Designing a minibinder against Pseudoalteromonas isochorismatase

The target is isochorismatase from Pseudoalteromonas, possibly a single domain of it.

Target sequence: MSKLNETEIKKQLSDLMPFHQGEIHDSDNLIALGLDSMSILKLLNQWRSRGADVSFSALVEEPTLAAWKNKLLS

Starting binder: EEEDEEDDEDERLFEFALEELAELLRALEESDDDDEEIKRKEITILMYILALFKYASEFGISESARRRFRRHSRAFIRYRRRKRRKKKKQ

This is the structural model for those sequences.
């Protein structure tokens, strides 16, 4: 059931950061790359509907791709 | 009163975030953590408020939910004012 993977996460992030071009790296700060808080809420809603148990506060406290992958994929 | 299958996804996300915001505000008022932890919690609350403000302006969010959002936002502002007054008295 858990089909959420790194490729999908990167695509969702890329779709929500139209000003950022290029690859998103594990250590990149997603908020600094242009991901705003509304986009984070939209992603959170989608991820929670697929069974992820993660909070908004957990995401914004460590806004890196590495941290988010760890919370979503583990 | 609509019981139809409207797209309630926006409203549900908004209400979920309001619940989390309310809990963050309560936790902030009840704990006196170190300066870094308090600052981190305050930043998180600010990001919630910004997200909800933008979300409510772009999506059809009920007036009842908007009223609750404004109440939480004002509560945060009052908390900040009370905390500044406490530090001034010391």
């Amino acid at each position: 059931m858990s089909k959420l993977n790194e490729t999908e996460i990167k695509k969702q992030l890329s779709d929500l950061m139209p000003f950022h071009q290029g690859e998103i790296h594990d250590s990149d700060n997603l908020i600094a790359l242009g991901l705003d808080s509304m986009s984070i809420l939209k992603l959170l809603n989608q991820w929670r509907s697929r069974g992820a148990d993660v909070s908004f506060s957990a995401l914004v406290e460590e806004p890196t791709l590495a941290a988010w992958k760890n919370k979503l994929l583990s | 009163e609509e019981e139809d299958e409207e797209d309630d996804e926006d409203e549900r996300l908004f209400e979920f975030a309001l619940e989390e915001l309310a809990e963050l505000l309560r936790a902030l008022e009840e704990s006196d953590d170190d300066d870094e932890e308090i600052k981190r919690k305050e930043i998180t609350i600010l990001m919630y408020i910004l997200a909800l403000f933008k979300y409510a302006s772009e999506f059809g969010i009920s007036e009842s939910a908007r009223r609750r959002f404004r109440r939480h936002s004002r509560a945060f502002i009052r908390y900040r004012r009370r905390k500044r007054r406490k530090k001034k008295k010391q």

All structures and binding effects described here come from computation rather than experiment.

The first variant changed the binder's T to S at position 44, in helix 2, where threonine rested against target V60. Predicted affinity was lower, and the complex could not be modelled with confidence. Serine lacks threonine's methyl group, which may have supported this small nonpolar contact.

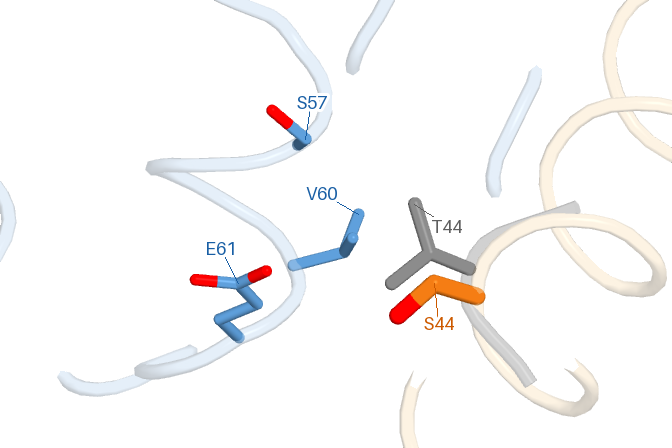
T to S at position 44, overlaid on the earlier pose near target S57, V60 and E61, with the old side chain gray, the new one orange and target residues blue. Throughout, dashed lines are the polar contacts of just the one model drawn; the text goes by what most predictions agree on, which may be fewer bonds.

Next came E to S at position 58, in helix 2, where glutamate lay against target M38. Predicted affinity fell, and no reliable pose emerged. Serine was perhaps too short to reach the methionine.

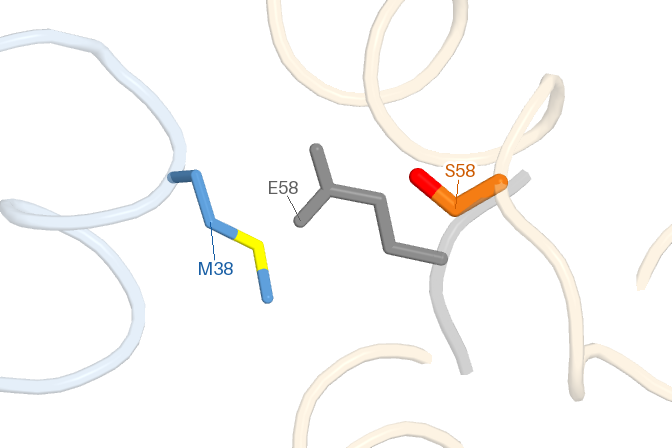
E to S at position 58, with target M38.

In helix 1, F to L at position 16 replaced a ring that contacted target L44 and R48. Predicted affinity was about the same. Leucine made no lasting contact, and binder L13 left target L41. Meanwhile, binder E20 and K54 formed salt bridges with target R48 and D36, respectively, and the backbone of binder A51 hydrogen-bonded to target S37. These gains may have offset the losses.

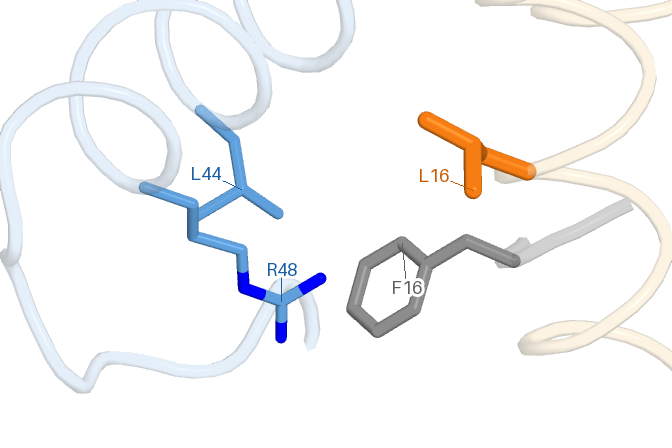
F to L at position 16, with target L44 and R48.

The edit L to Q at position 13, also in helix 1, altered a residue touching target L41 and N45. Predicted affinity was higher, and this variant became the incumbent. Glutamine gave up L41 but stayed against N45 and hydrogen-bonded to it, as one amide readily does with another. The polar contacts of binder E20, A51 and K54 appeared again, this time with F16 retained, and may have contributed.

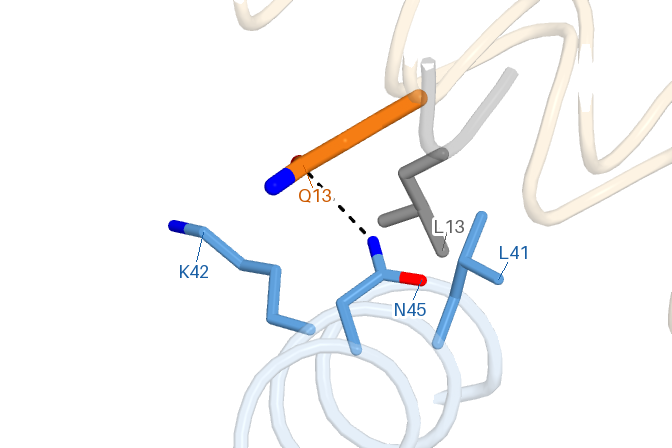
L to Q at position 13, with target L41, K42 and N45.

One variant combined T to M at position 44, Y to L at position 48 and E to I at position 58. In the incumbent, T44 touched target S57, Y48 touched target L41 and F56, and E58 touched target M38. The combination had lower predicted affinity. Methionine spread across target S57, V60 and E61, leucine kept only F56, and isoleucine stayed on M38, while binder E20 gained contacts with target S55 and F56. Losing the tyrosine ring may have outweighed these additions, but the edits could not be separated.

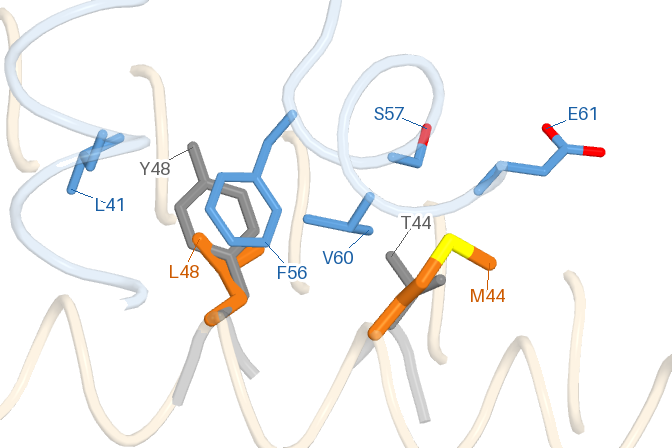
T to M at position 44 and Y to L at position 48, with target L41, F56, S57, V60 and E61.

Helix 1 then received A to I at position 17, E to F at position 20 and L to F at position 24. Alanine had no stable contact, glutamate paired with target R48, and leucine grazed target S57. Predicted affinity was much lower, with no dependable pose. Removing the salt bridge and adding bulk were both plausible causes.

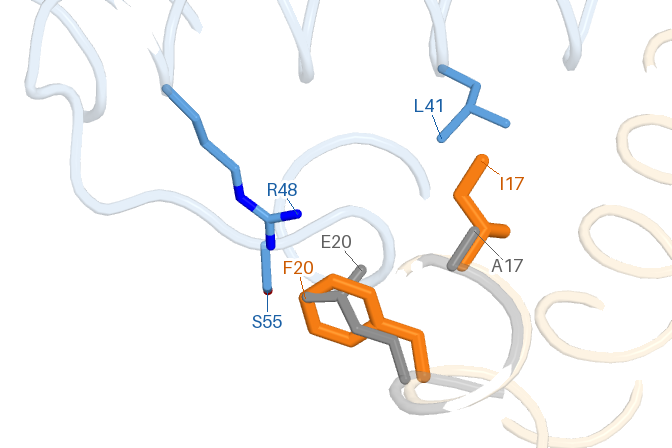
E to F at position 20 and A to I at position 17, overlaid on the earlier pose near target L41, R48 and S55.

The edit Y to F at position 55 removed the hydroxyl from a helix 2 ring that brushed target M38 and L41. This left predicted affinity essentially unchanged. Phenylalanine lightly touched the same residues and target N45, so the hydroxyl probably contributed little.

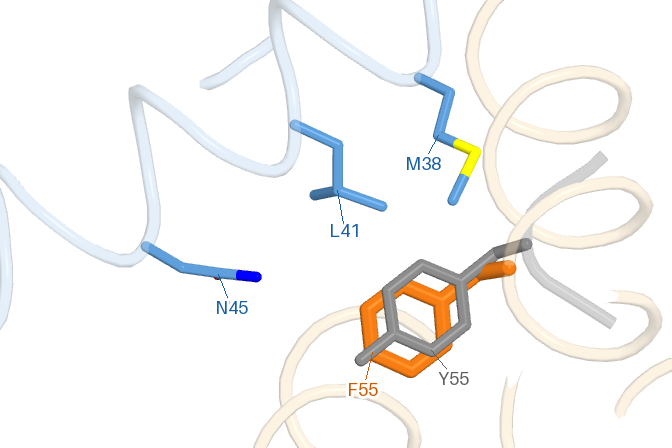
Y to F at position 55, with target M38, L41 and N45.

Another variant joined A to I at position 17, A to F at position 51 and E to R at position 58. A17 had no regular partner, A51 sat against target S37 and L41 with its backbone bonded to S37, and E58 touched target M38. Predicted affinity dropped sharply, and the binder could not be placed reliably. A ring may not have fitted where A51 approached so closely, although the isoleucine or the charge reversal could also have been responsible.

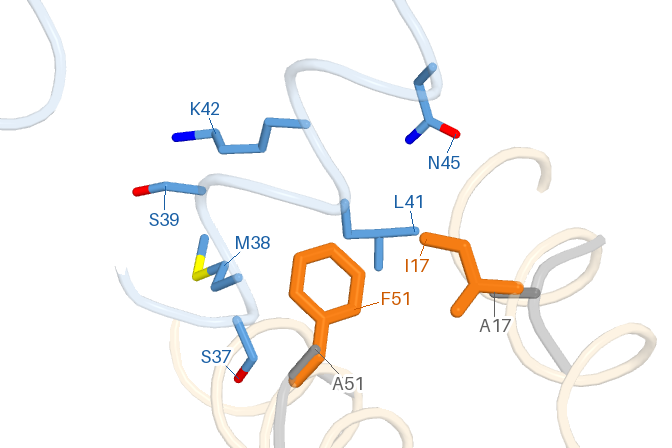
A to F at position 51 and A to I at position 17, overlaid on the earlier pose near target S37, M38, S39, L41, K42 and N45.

With Y to R at position 48, the residue replaced was the tyrosine lying on target L41 and F56. The result was far lower predicted affinity and an uncertain pose. A flexible, charged side chain was probably a poor substitute for a ring on this hydrophobic patch.

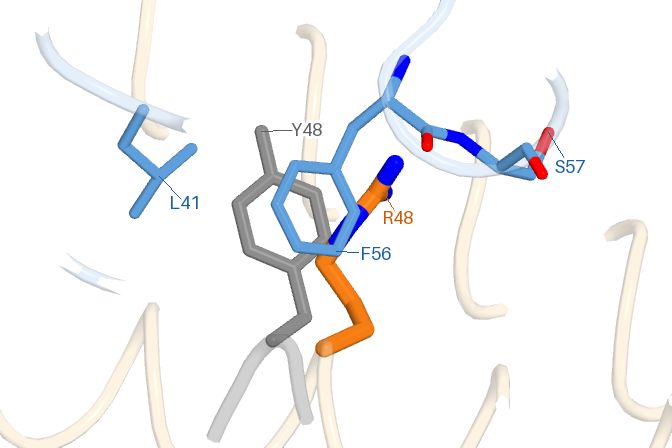
Y to R at position 48, with target L41, F56 and S57.

The edits L to F at position 24, Y to D at position 55 and E to Q at position 58 came together. Leucine had skimmed target S57, tyrosine had skimmed target M38 and L41, and glutamate had rested on M38. Predicted affinity was much lower, and no trustworthy pose was found. Aspartate would have put a charge beside two nonpolar residues, though its effect was not isolated.

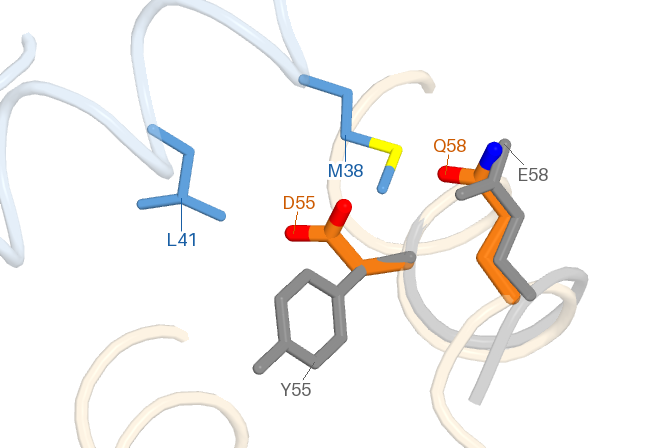
Y to D at position 55 and E to Q at position 58, overlaid on the earlier pose near target M38 and L41.

Further along helix 2, F to I at position 59 replaced a ring touching target M38. Predicted affinity held about level. Isoleucine had no persistent contact, but binder E58 gained a salt bridge with target K42, possibly compensating.

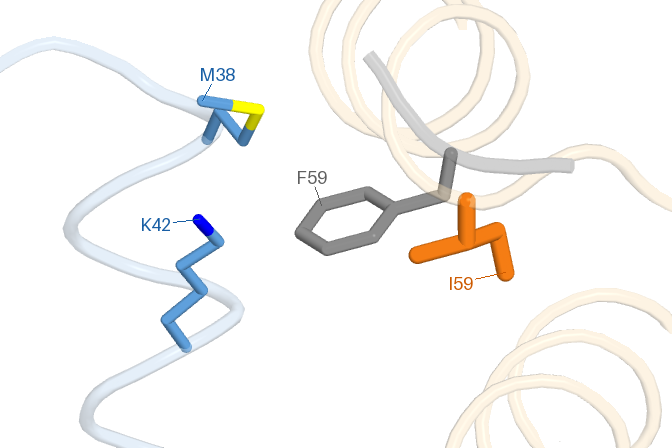
F to I at position 59, with target M38 and K42.

The edit L to Y at position 52 enlarged a helix 2 residue that only just reached target L41. Predicted affinity fell steeply, and the pose became unreliable. So slight a contact did not explain the loss. Tyrosine may have crowded either the interface or the binder's own helices.

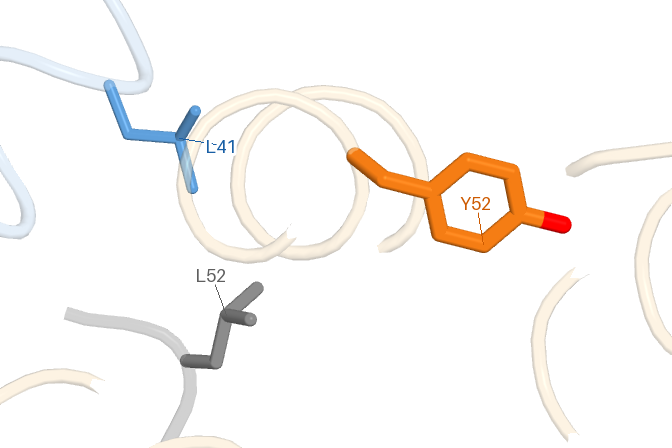
L to Y at position 52, overlaid on the earlier pose near target L41.

Then came A to N at position 17, where alanine had no consistent contact. Predicted affinity rose, making this the new incumbent. Asparagine hydrogen-bonded to target N45, taking over from binder Q13. Binder R40 reached target E61, binder Y55 settled on target L41, and binder E58 paired with target K42, while the bond from binder A51 to target S37 and the contact of binder F59 with target M38 disappeared. A short amide apparently suited N45, though the wider rearrangement may also have helped.

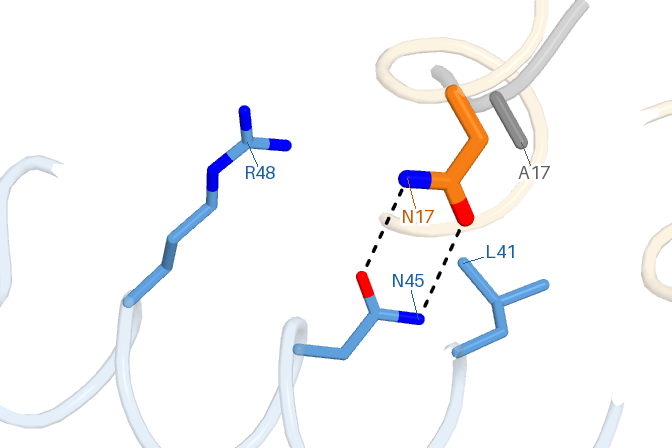
A to N at position 17, with target L41, N45 and R48.

The edit K to Q at position 54, in helix 2, neutralized a lysine that paired with target D36 and leaned on target M38. There was little change in predicted affinity. Glutamine kept the M38 contact without the salt bridge, suggesting that the charge pair was dispensable.

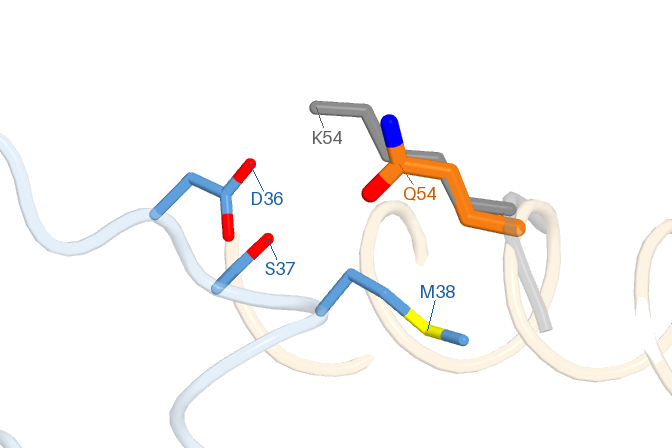
K to Q at position 54, with target D36, S37 and M38.

The following variant carried Q to E at position 13, T to S at position 44 and K to Q at position 54. The old residues touched target N45, target S57 and V60, and target D36 and M38, respectively. Predicted affinity was lower. All these contacts survived except the D36 salt bridge, whose loss had been tolerated alone. Serine was a reasonable suspect, having lowered predicted affinity by itself earlier, but the contacts did not settle the cause.

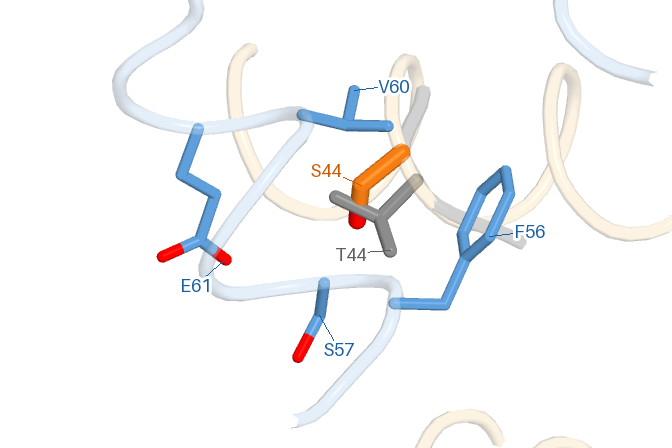
T to S at position 44, with target F56, S57, V60 and E61.

The edit E to I at position 20 replaced the glutamate paired with target R48. Predicted affinity was far lower, and no convincing pose remained. Both variants with a hydrophobic residue here lost the pose, suggesting that the salt bridge helped anchor helix 1.

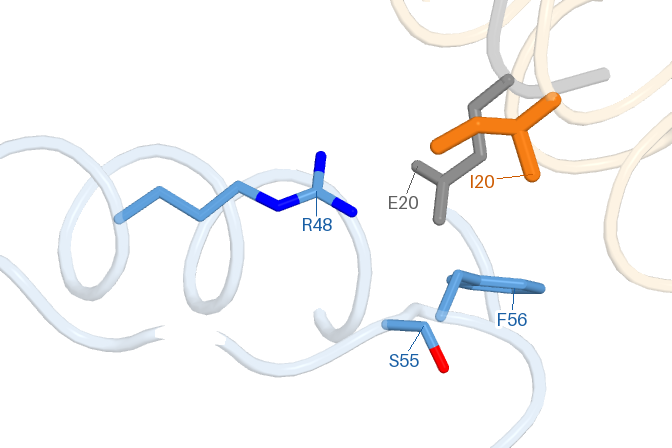
E to I at position 20, with target R48, S55 and F56.

A further variant combined Q to E at position 13, L to D at position 50 and F to Y at position 59. Glutamine lay against target N45, leucine brushed target S37, and phenylalanine now rested on target K42. Predicted affinity was higher, and the variant replaced the incumbent. Glutamate stayed on N45, aspartate hydrogen-bonded to S37, and tyrosine hydrogen-bonded to K42. Binder M47 lost contact with target S37, and binder E58 left target M38 and K42. Giving the serine and lysine hydrogen-bond partners plausibly helped, but none of these edits was tested alone.

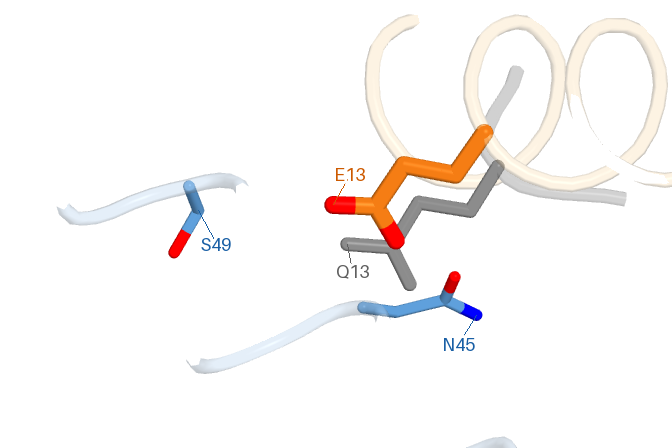
Q to E at position 13, with target N45 and S49.

That variant was the best overall, with a confidently modelled interface and far higher predicted affinity than the start. It carried L to E at position 13 (by way of Q), A to N at position 17, L to D at position 50 and F to Y at position 59.

Final binder: EEEDEEDDEDEREFEFNLEELAELLRALEESDDDDEEIKRKEITILMYIDALFKYASEYGISESARRRFRRHSRAFIRYRRRKRRKKKKQ

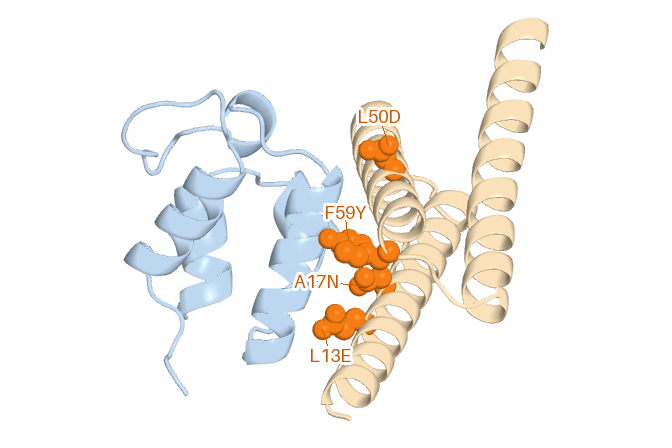
The final complex, with the target pale blue, the binder pale orange and side chains that differ from the start as orange spheres.

For this target, the predictions favored a nonpolar center with matched polar partners around it. On helix 1, they favored an acid at binder position 20 for target R48, and asparagine at 17 and a polar residue at 13 for target N45. On helix 2, the center comprised binder T44 on target S57 and V60, binder M47 (never varied) on target I31, F56 and V60, and the ring of binder Y48 on target F56. Binder A51, L52 and Y55 covered target L41. Binder D50 and Y59 supplied hydrogen bonds to target S37 and K42, though they were favored only jointly with E13.

Binder positions 16, 54 and 55 tolerated conservative edits. The predictions argued against a hydrophobic residue at 20, arginine at 48, tyrosine at 52 and serine at 44 or 58. On weaker evidence from combined edits, they also disfavored isoleucine at 17, phenylalanine at 24 or 51 and aspartate at 55.